# A nanobody against a Streptomyces anti-sigma factor antagonist

The starting design is a nanobody that rests its CDR2 and CDR3 loops against a largely helical face of an anti-sigma factor antagonist from Streptomyces. All structures and binding effects described here are computed predictions, not measurements.

Target sequence: MTIHQPQPATPGPLPVNAPHGDFDEDTLPPLEIRIREAVNTHGGLILDAGNITFGDSTFLHLLLATHQQADLRIAAPSPAVTRLISIVGADQVLSIHPTVEAALHG

Starting design: QVQLVESGGGLVQPGGSLRLSCAASGFNISGSILTWVRQAPGKGPEWIAVIFFNFPIHRTDSTKGRFTISRDNAKNTLYLQMTSLKPEDTALYYCAKIDPSLIGLDYRGPGTQVTVSS

Backbone model:
Amino acid sequence: MTIHQPQPATPGPLPVNAPHGDFDEDTLPPLEIRIREAVNTHGGLILDAGNITFGDSTFLHLLLATHQQADLRIAAPSPAVTRLISIVGADQVLSIHPTVEAALHG
Amino acid sequence: QVQLVESGGGLVQPGGSLRLSCAASGFNISGSILTWVRQAPGKGPEWIAVIFFNFPIHRTDSTKGRFTISRDNAKNTLYLQMTSLKPEDTALYYCAKIDPSLIGLDYRGPGTQVTVSS
Repeated sequence: MTIHQPQPATPGPLPVNAPHGDFDEDTLPPLEIRIREAVNTHGGLILDAGNITFGDSTFLHLLLATHQQADLRIAAPSPAVTRLISIVGADQVLSIHPTVEAALHG
Repeated sequence: QVQLVESGGGLVQPGGSLRLSCAASGFNISGSILTWVRQAPGKGPEWIAVIFFNFPIHRTDSTKGRFTISRDNAKNTLYLQMTSLKPEDTALYYCAKIDPSLIGLDYRGPGTQVTVSS
């Protein structure tokens, strides 16, 4: 009889997703799918927001909804993302980090 | 015609409470992004809190824990519950609708005066 001893699972680092460009109702679905997959597989993700050039209320809603359900860390937000988050005060809710490296350790 | 009309302001003693109402007409608040803003004489406007979809987000640290934003979709009305009021809370309070692109305010009401004094 062979006895299987499960190896303890060491949680790996959160995956890094670094999308580029504009995100609104029309362009958001591919990003939403990638976020959902990361959440389902790893319980969260690091969103490298340095190359996001525009986001609207639909994009911000995705961030807040993801934060409510998972370990979402926003790294290196572009000026556009920083403005979007600050206008509604979401910077007091979301986990925001100055670099991807900082988000990996946080 | 889109309208926002505030009520519930008045004179209150320090430590008191008030509930401000903002009645909306001409649009549904359930699909809107709404905020309470206050402005004291000689000061710039201060955004207190936002209802962003189902997320109430408090913006002003000095009112956090004392002021609560909420809405009643059936009455099409936004609220600001104010407790532990201080003289420095004296201001004109108005509600406003934020545009979906998050650029700025679409509409605002005329406001209701809150005066906190002995």

Residues are numbered sequentially along each chain, not by an antibody scheme. In the binder's CDR2, Phe52, Phe53 and Phe55 gather around target His61, on a helix whose contact face extends from Ser57 to Gln68. Binder Val50, Ile57 and Arg59 cover a neighbouring patch around target Val88. In CDR3, the backbone of Pro100 hydrogen-bonds to target Ser57, while Leu102 lies against target Ser57, Leu84 and Ile87.

Each variant makes substitutions in the best binder so far, called the template, and is compared with it.

## The hydrophobic face of CDR2

F55H replaces a phenyl ring that lies along target His61, Leu64, Ala65 and Gln68. The variant scores below the template. Of these partners, histidine keeps only Leu64, probably because its smaller, more polar ring covers the helix less well.

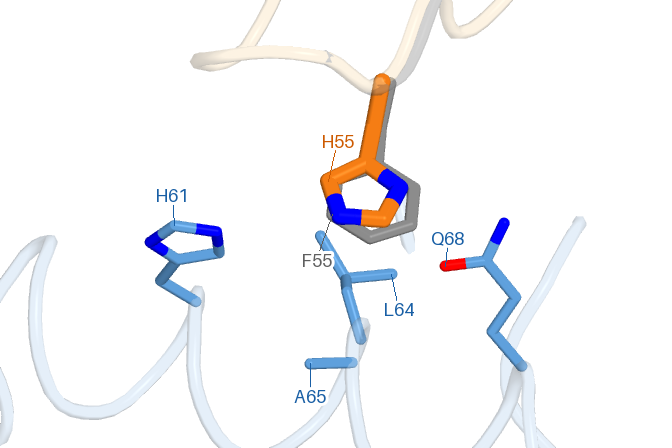
F55H beside target His61, Leu64, Ala65 and Gln68, with the old side chain gray, the new one orange and target residues blue. These views use one predicted model apiece and draw its polar contacts as dashes; the discussion ignores those that don't recur across predictions.

I57N puts an amide in place of the isoleucine that touches target Val88, Gly89, Ala90 and Val93. It scores far below the template, and no reliable bound arrangement emerges. A plausible cause is the cost of burying a polar group against side chains that offer it no hydrogen bonds.

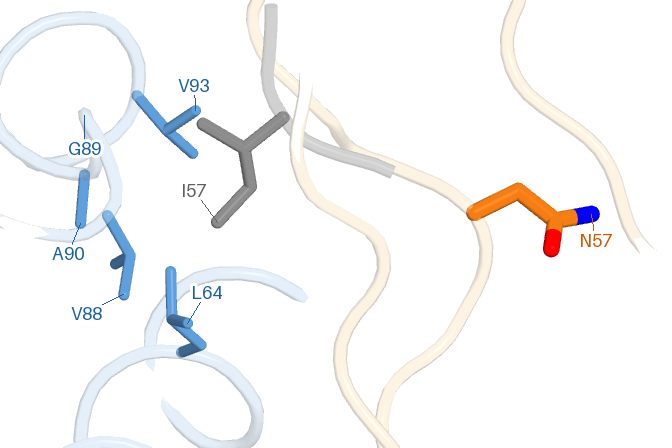
I57N, laid onto the template's pose, near target Val88, Gly89, Ala90 and Val93.

I33V/F52L/L102V shrinks a side chain in each CDR. Ile33 only grazes target Ser57, Phe52 covers target Ser57, Leu60, His61 and Leu64, and Leu102 meets target Ser57, Leu84 and Ile87. The combination scores below the template. Leu52 no longer reaches target Ser57, Val102 merely brushes target Arg83 and Ile87, and binder Pro100 trades its hydrogen bonds for packing. Lost bulk may be responsible, but no one substitution can be singled out.

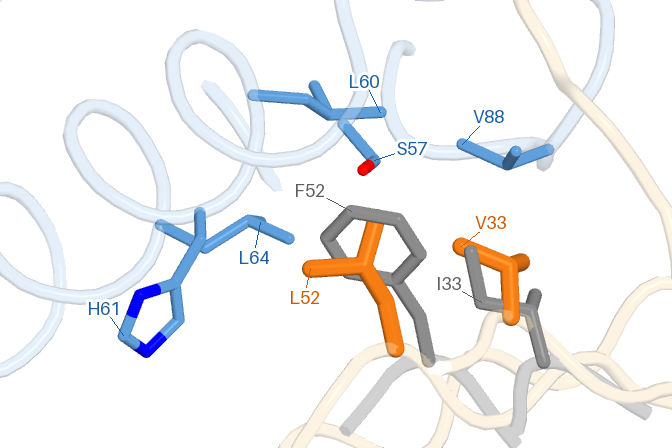
F52L and I33V with target Ser57, Leu60, His61, Leu64 and Val88.

F53L/I57Q/S101Y alters the ring on target His61, the isoleucine on the Val88 patch, and a serine that skims target Asp56 and Arg83. This variant scores far below the template and cannot be placed on the target with confidence. Another amide at binder position 57 recalls I57N, although the other substitutions may contribute.

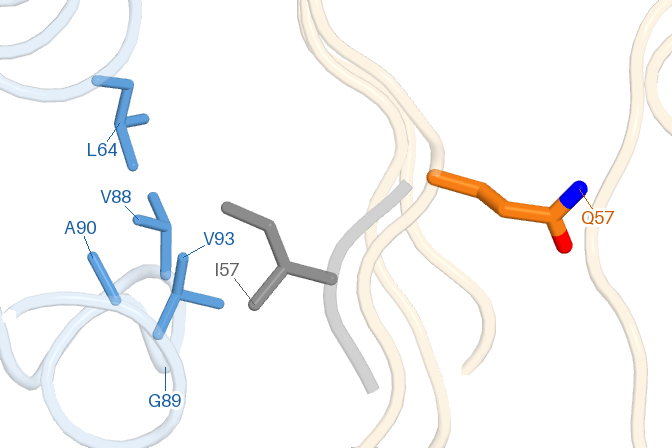
I57Q, laid onto the template's pose, near target Leu64, Val88, Ala90 and Val93.

F55I offers a branched aliphatic group in place of the ring spanning target His61, Leu64, Ala65 and Gln68. It scores below the template. Isoleucine reaches only Leu64 and Gln68, and binder Arg59 loses hydrogen bonds to target Ser86 and Gln92. Taken with F55H, this suggests that the site favors both breadth and hydrophobicity.

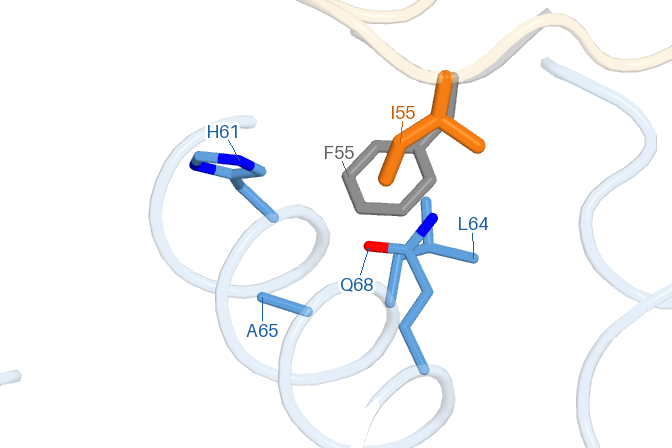
F55I against target His61, Leu64, Ala65 and Gln68.

F52K introduces a positive charge where phenylalanine contacts target Ser57, Leu60, His61 and Leu64. The result scores far below the template, with no dependable pose. Lysine would probably have to shed water to sit among the target's leucines, with little compensation.

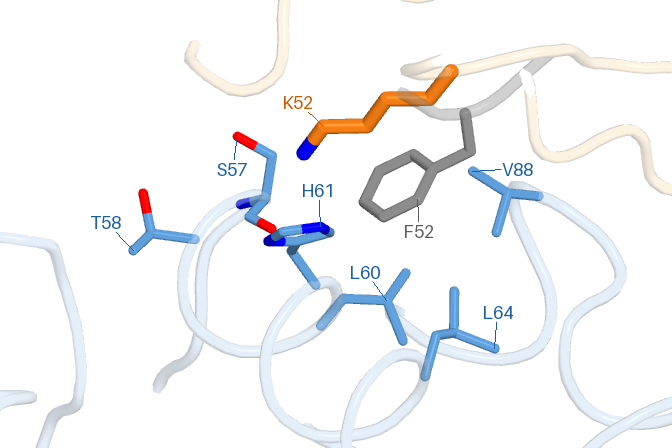
F52K, laid onto the template's pose, among target Ser57, Leu60, His61 and Leu64.

F53L, now made alone, changes a residue whose only partner is target His61. It scores far below the template. Leucine still touches His61, and the backbone of binder His58 even gains a hydrogen bond to target Gln92, so the contacts do not explain the drop.

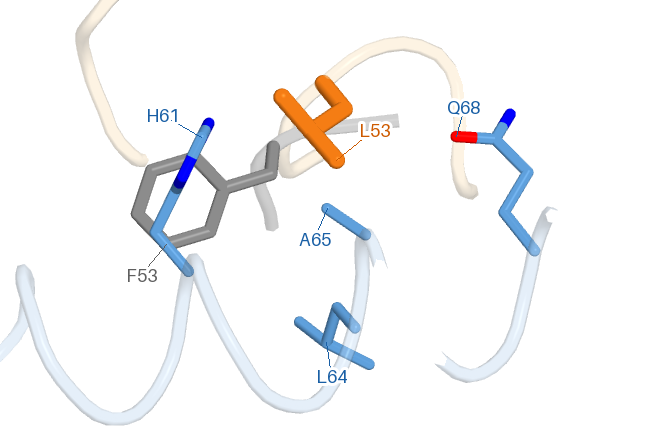
F53L near target His61, Leu64, Ala65 and Gln68, with the template laid onto the variant's pose.

## Around target Ser57 and His61

P100K replaces the CDR3 proline whose backbone hydrogen-bonds to target Ser57. The variant scores about level with the template and is not adopted. Lysine preserves those bonds, as might be expected of an interaction made through the main chain.

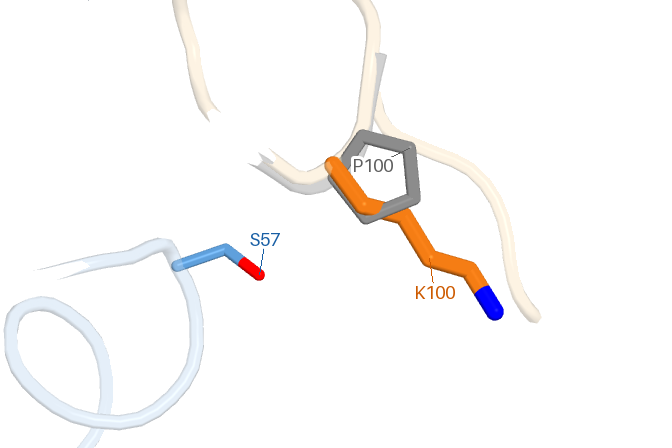
P100K beside target Ser57.

F53H exchanges the phenyl ring on target His61 for an imidazole. This scores far below the template. The His61 contact persists, while binder Arg59 loses its backbone hydrogen bond to target Gln92. Again the contacts say little about so large a change; phenylalanine may help to shape the loop.

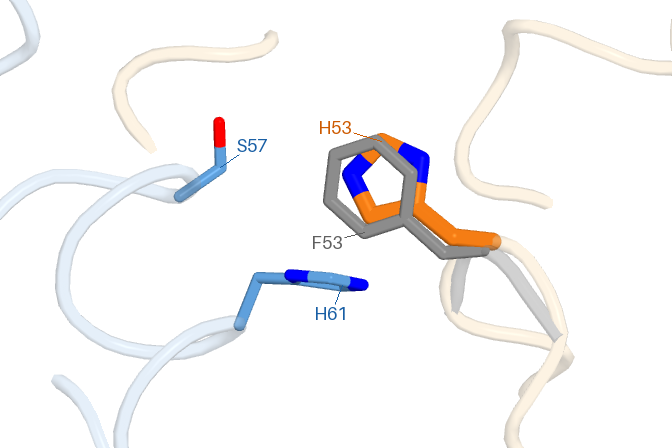
F53H with target Ser57 and His61.

L102K changes the leucine that rests on target Ser57, Leu84 and Ile87 and hydrogen-bonds through its backbone to target Arg83. It scores far below the template. Lysine keeps only a glancing contact with Ile87, and binder Arg59 and Pro100 both give up some hydrogen bonding. A charge seems poorly suited to this nonpolar site.

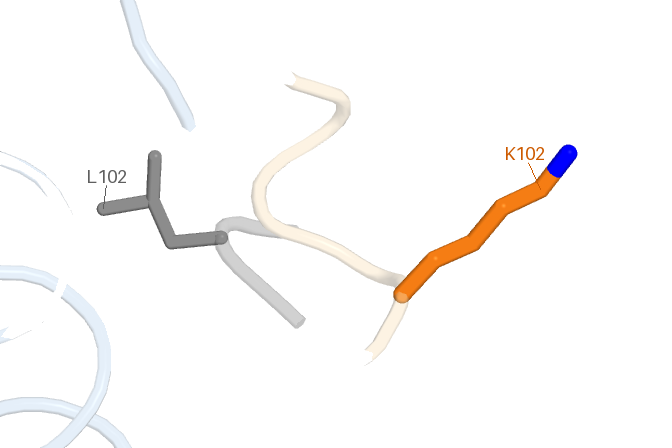
L102K, with the template laid onto the variant's pose.

V50P/F53Y/F55Y puts proline where valine touches target Val88, and adds hydroxyls to the ring on target His61 and the ring reaching from His61 to Gln68. The variant scores far below the template, and its placement is uncertain. Proline could distort the strand leading into CDR2, or the hydroxyls could fit badly; the effects cannot be separated.

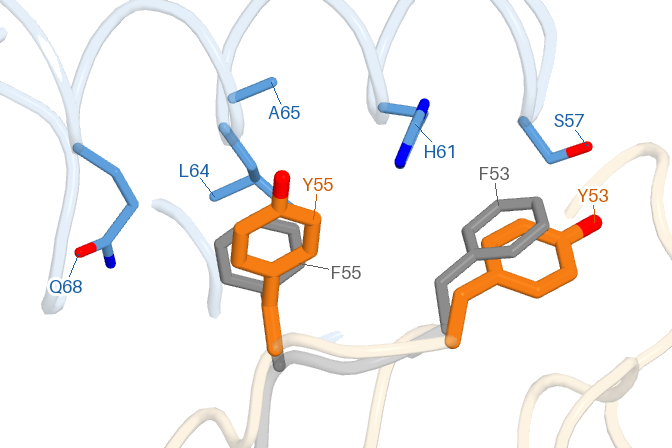
F55Y and F53Y near target Ser57, His61, Leu64, Ala65 and Gln68.

N54E lengthens and charges a residue that lies between binder Phe53 and Phe55 and has no lasting contact with the target. It scores above the template. Glu54 both hydrogen-bonds to and rests against target His61, and binder Arg59 adds packing on target Ile87. The longer side chain probably brings a good acceptor within reach of the imidazole while leaving the phenylalanines in place. This variant becomes the template.

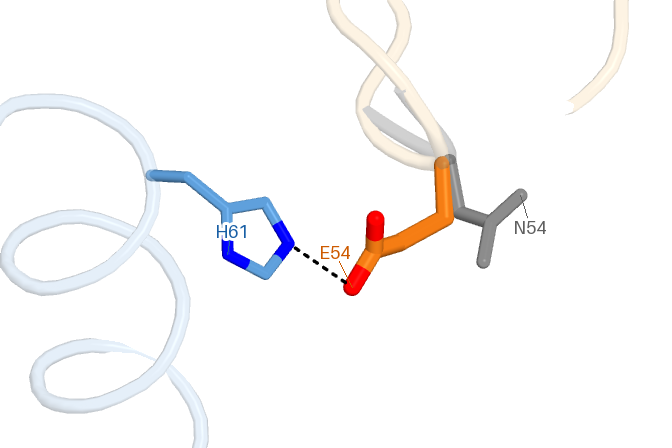
N54E beside target His61.

F52L/F53G/H58N removes three rings from CDR2. In the new template, Phe52 covers target Ser57, Leu60, His61 and Leu64, Phe53 touches target Ser57 and His61, and the backbone of His58 bonds to target Gln92. The variant scores below the template. Asn58 keeps its bond, but Leu52 loses target Leu64, Gly53 hardly reaches His61, and binder Pro100 loses its hydrogen bonds. New contacts from binder Gly31 and Ile33 may explain why losing Phe53 costs less here than before.

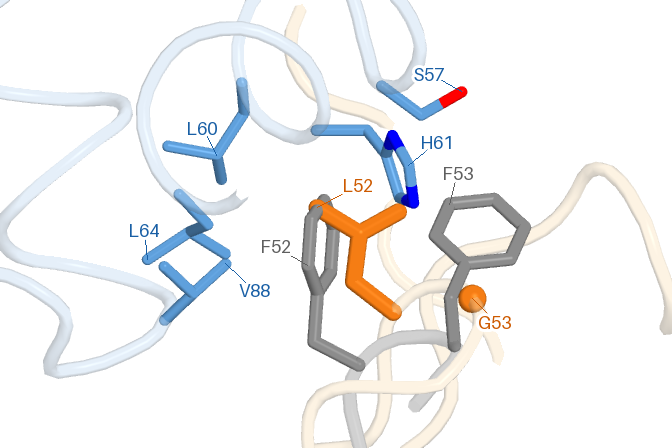
F52L and F53G with target Ser57, Leu60, His61 and Leu64.

## The Val88 patch and the CDR3 side of the interface

I57L/P100D/S101R changes the isoleucine now on target Val88, Gly89 and Ala90, the proline bonded to target Ser57, and the serine grazing target Asp56. Together they score above the template, and all three are carried forward. Leu57 contacts target Val88, Ala90 and Val93, Asp100 keeps the backbone bonds, and Arg101 lies against target Phe54. Leucine may fit the nonpolar patch better, but the gain belongs to the set.

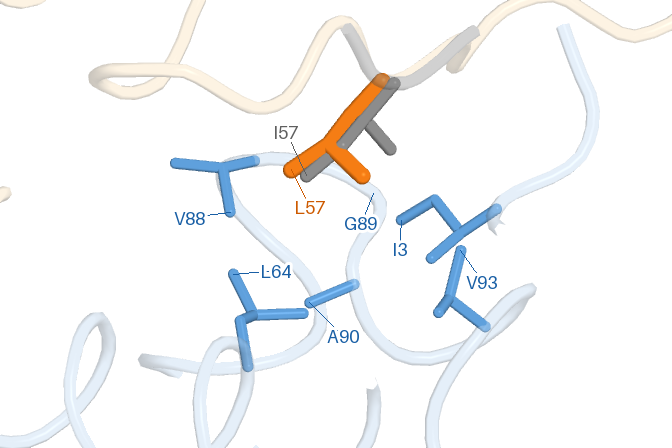
I57L among target Leu64, Val88, Gly89, Ala90 and Val93.

L57F/D100Y/L102I replaces the leucine on target Val88, Ala90 and Val93, the aspartate bonded to target Ser57, and the leucine now on target Ser57, Leu84 and Val88. This combination scores far below the template. Phe57 gains target Leu64 and Gly89 but loses Val93. Tyr100 packs broadly and bonds to target Arg83 instead of Ser57, while Ile102 only skims target Ile87. The lost Ser57 bonds and Leu102 packing are plausible causes, though neither is isolated.

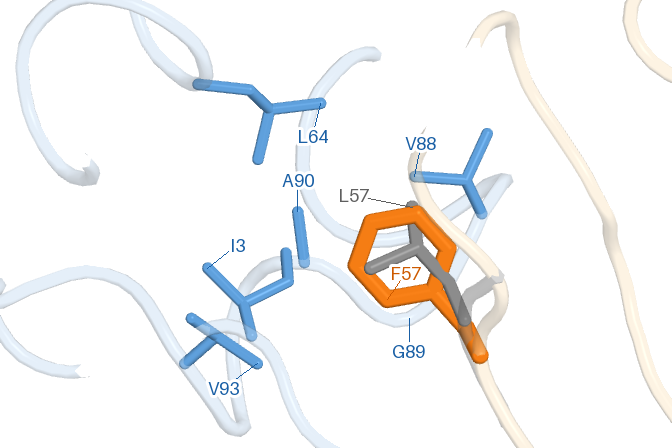
L57F among target Leu64, Val88, Gly89, Ala90 and Val93.

I103L moves the branch point of a side chain in slight contact with target Arg83. The variant scores about the same as the template, which is retained. Leucine is just as loosely engaged, suggesting that this difference in shape matters little at the rim.

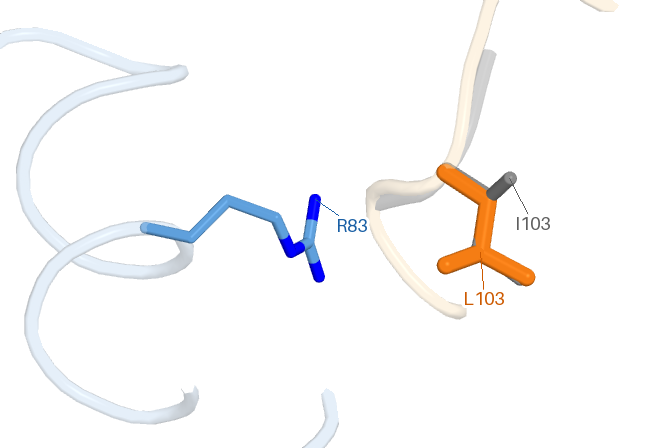
I103L near target Arg83.

R59W/R101N/I103Y replaces the arginine that packs against target Ile87 and Val88 and bonds to the Ile87 backbone, the arginine on target Phe54, and the isoleucine near target Arg83. It scores far below the template. Trp59 keeps the packing without the hydrogen bond, and binder Lys64 loses its bond to target Gln92. Asn101 and Tyr103 each contact target Phe54 and Arg83, apparently without making up for those polar losses.

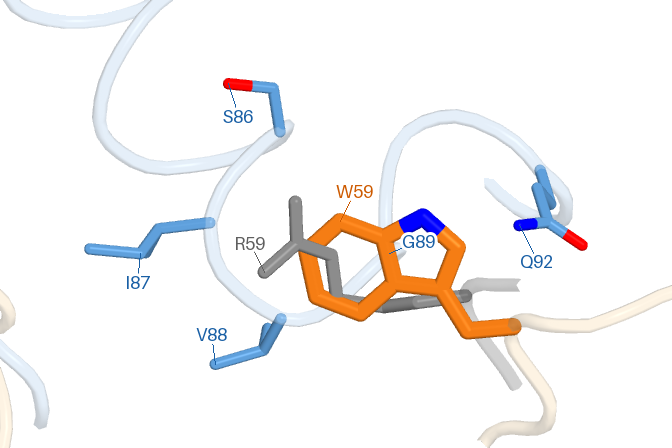
R59W beside target Ser86, Ile87, Val88, Gly89 and Gln92.

R101N alone shortens the side chain lying against target Phe54 and removes its charge. It scores on a par with the template, and arginine stays. Asparagine only brushes target Phe54, Asp56 and Leu84, so the arginine's packing appears dispensable. This points to R59W, I103Y or a combined effect as the source of the preceding drop.

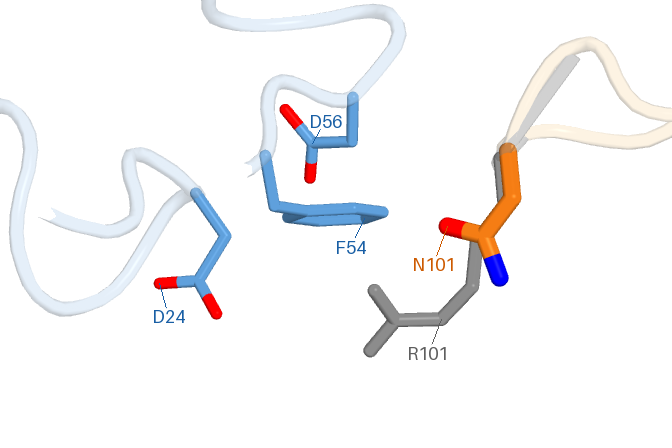
R101N near target Asp24, Phe54 and Asp56.

## The CDR1 loop

N28S changes an asparagine that makes no persistent contact with the target. The variant scores roughly even with the template and is not kept. Serine likewise finds no steady partner, consistent with a position outside the interface.

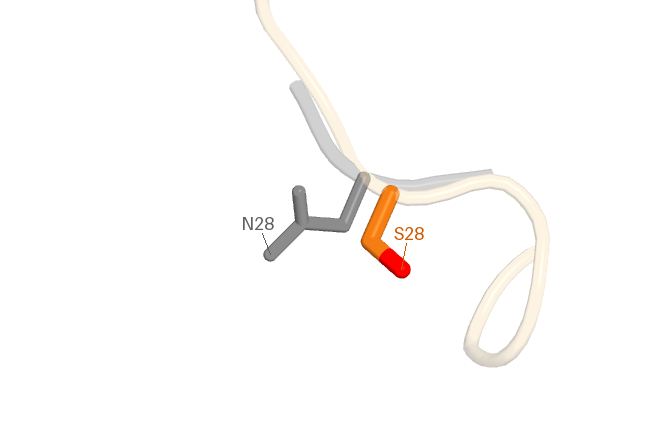
N28S in the binder.

## What the target asks of a binder

The best design overall carries N54E/I57L/P100D/S101R. It scores far above the starting design, and its interface is predicted with confidence.

Final design: QVQLVESGGGLVQPGGSLRLSCAASGFNISGSILTWVRQAPGKGPEWIAVIFFEFPLHRTDSTKGRFTISRDNAKNTLYLQMTSLKPEDTALYYCAKIDDRLIGLDYRGPGTQVTVSS

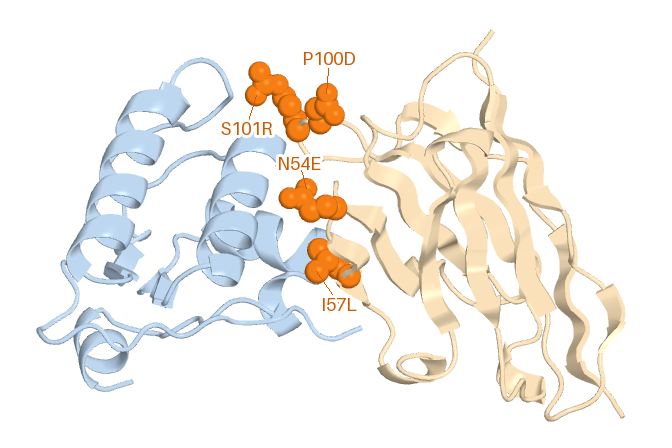
The final complex, with the target pale blue, the binder pale orange and the side chains of N54E/I57L/P100D/S101R as orange spheres.

Along the target helix bearing His61 and Leu64, the predictions favor phenylalanine at binder positions 52, 53 and 55, with glutamate at 54 to hydrogen-bond to His61. Every variant that replaces one of these rings scores lower, even when the new residue is hydrophobic.

On the target's Val88 patch, they favor an aliphatic side chain, leucine or isoleucine, at binder position 57. The best design flanks it with Val50 and with Arg59, which bonds to the target backbone, though neither is tested alone. Framework residues Trp47 and Lys64 add contacts to target Ile87 and Gln92, respectively.

In CDR3, the predictions favor leucine at 102 and a backbone at 100 that hydrogen-bonds to target Ser57, which proline, lysine and aspartate all allow. Binder positions 28, 101 and 103 tolerate the single substitutions tried.

For predicted binding, the changes to avoid are lysine at binder position 52 or 102, an amide at 57, loss of the CDR2 phenylalanines, and combinations that add aromatic bulk at the expense of hydrogen bonds to target Ser57 or Ile87.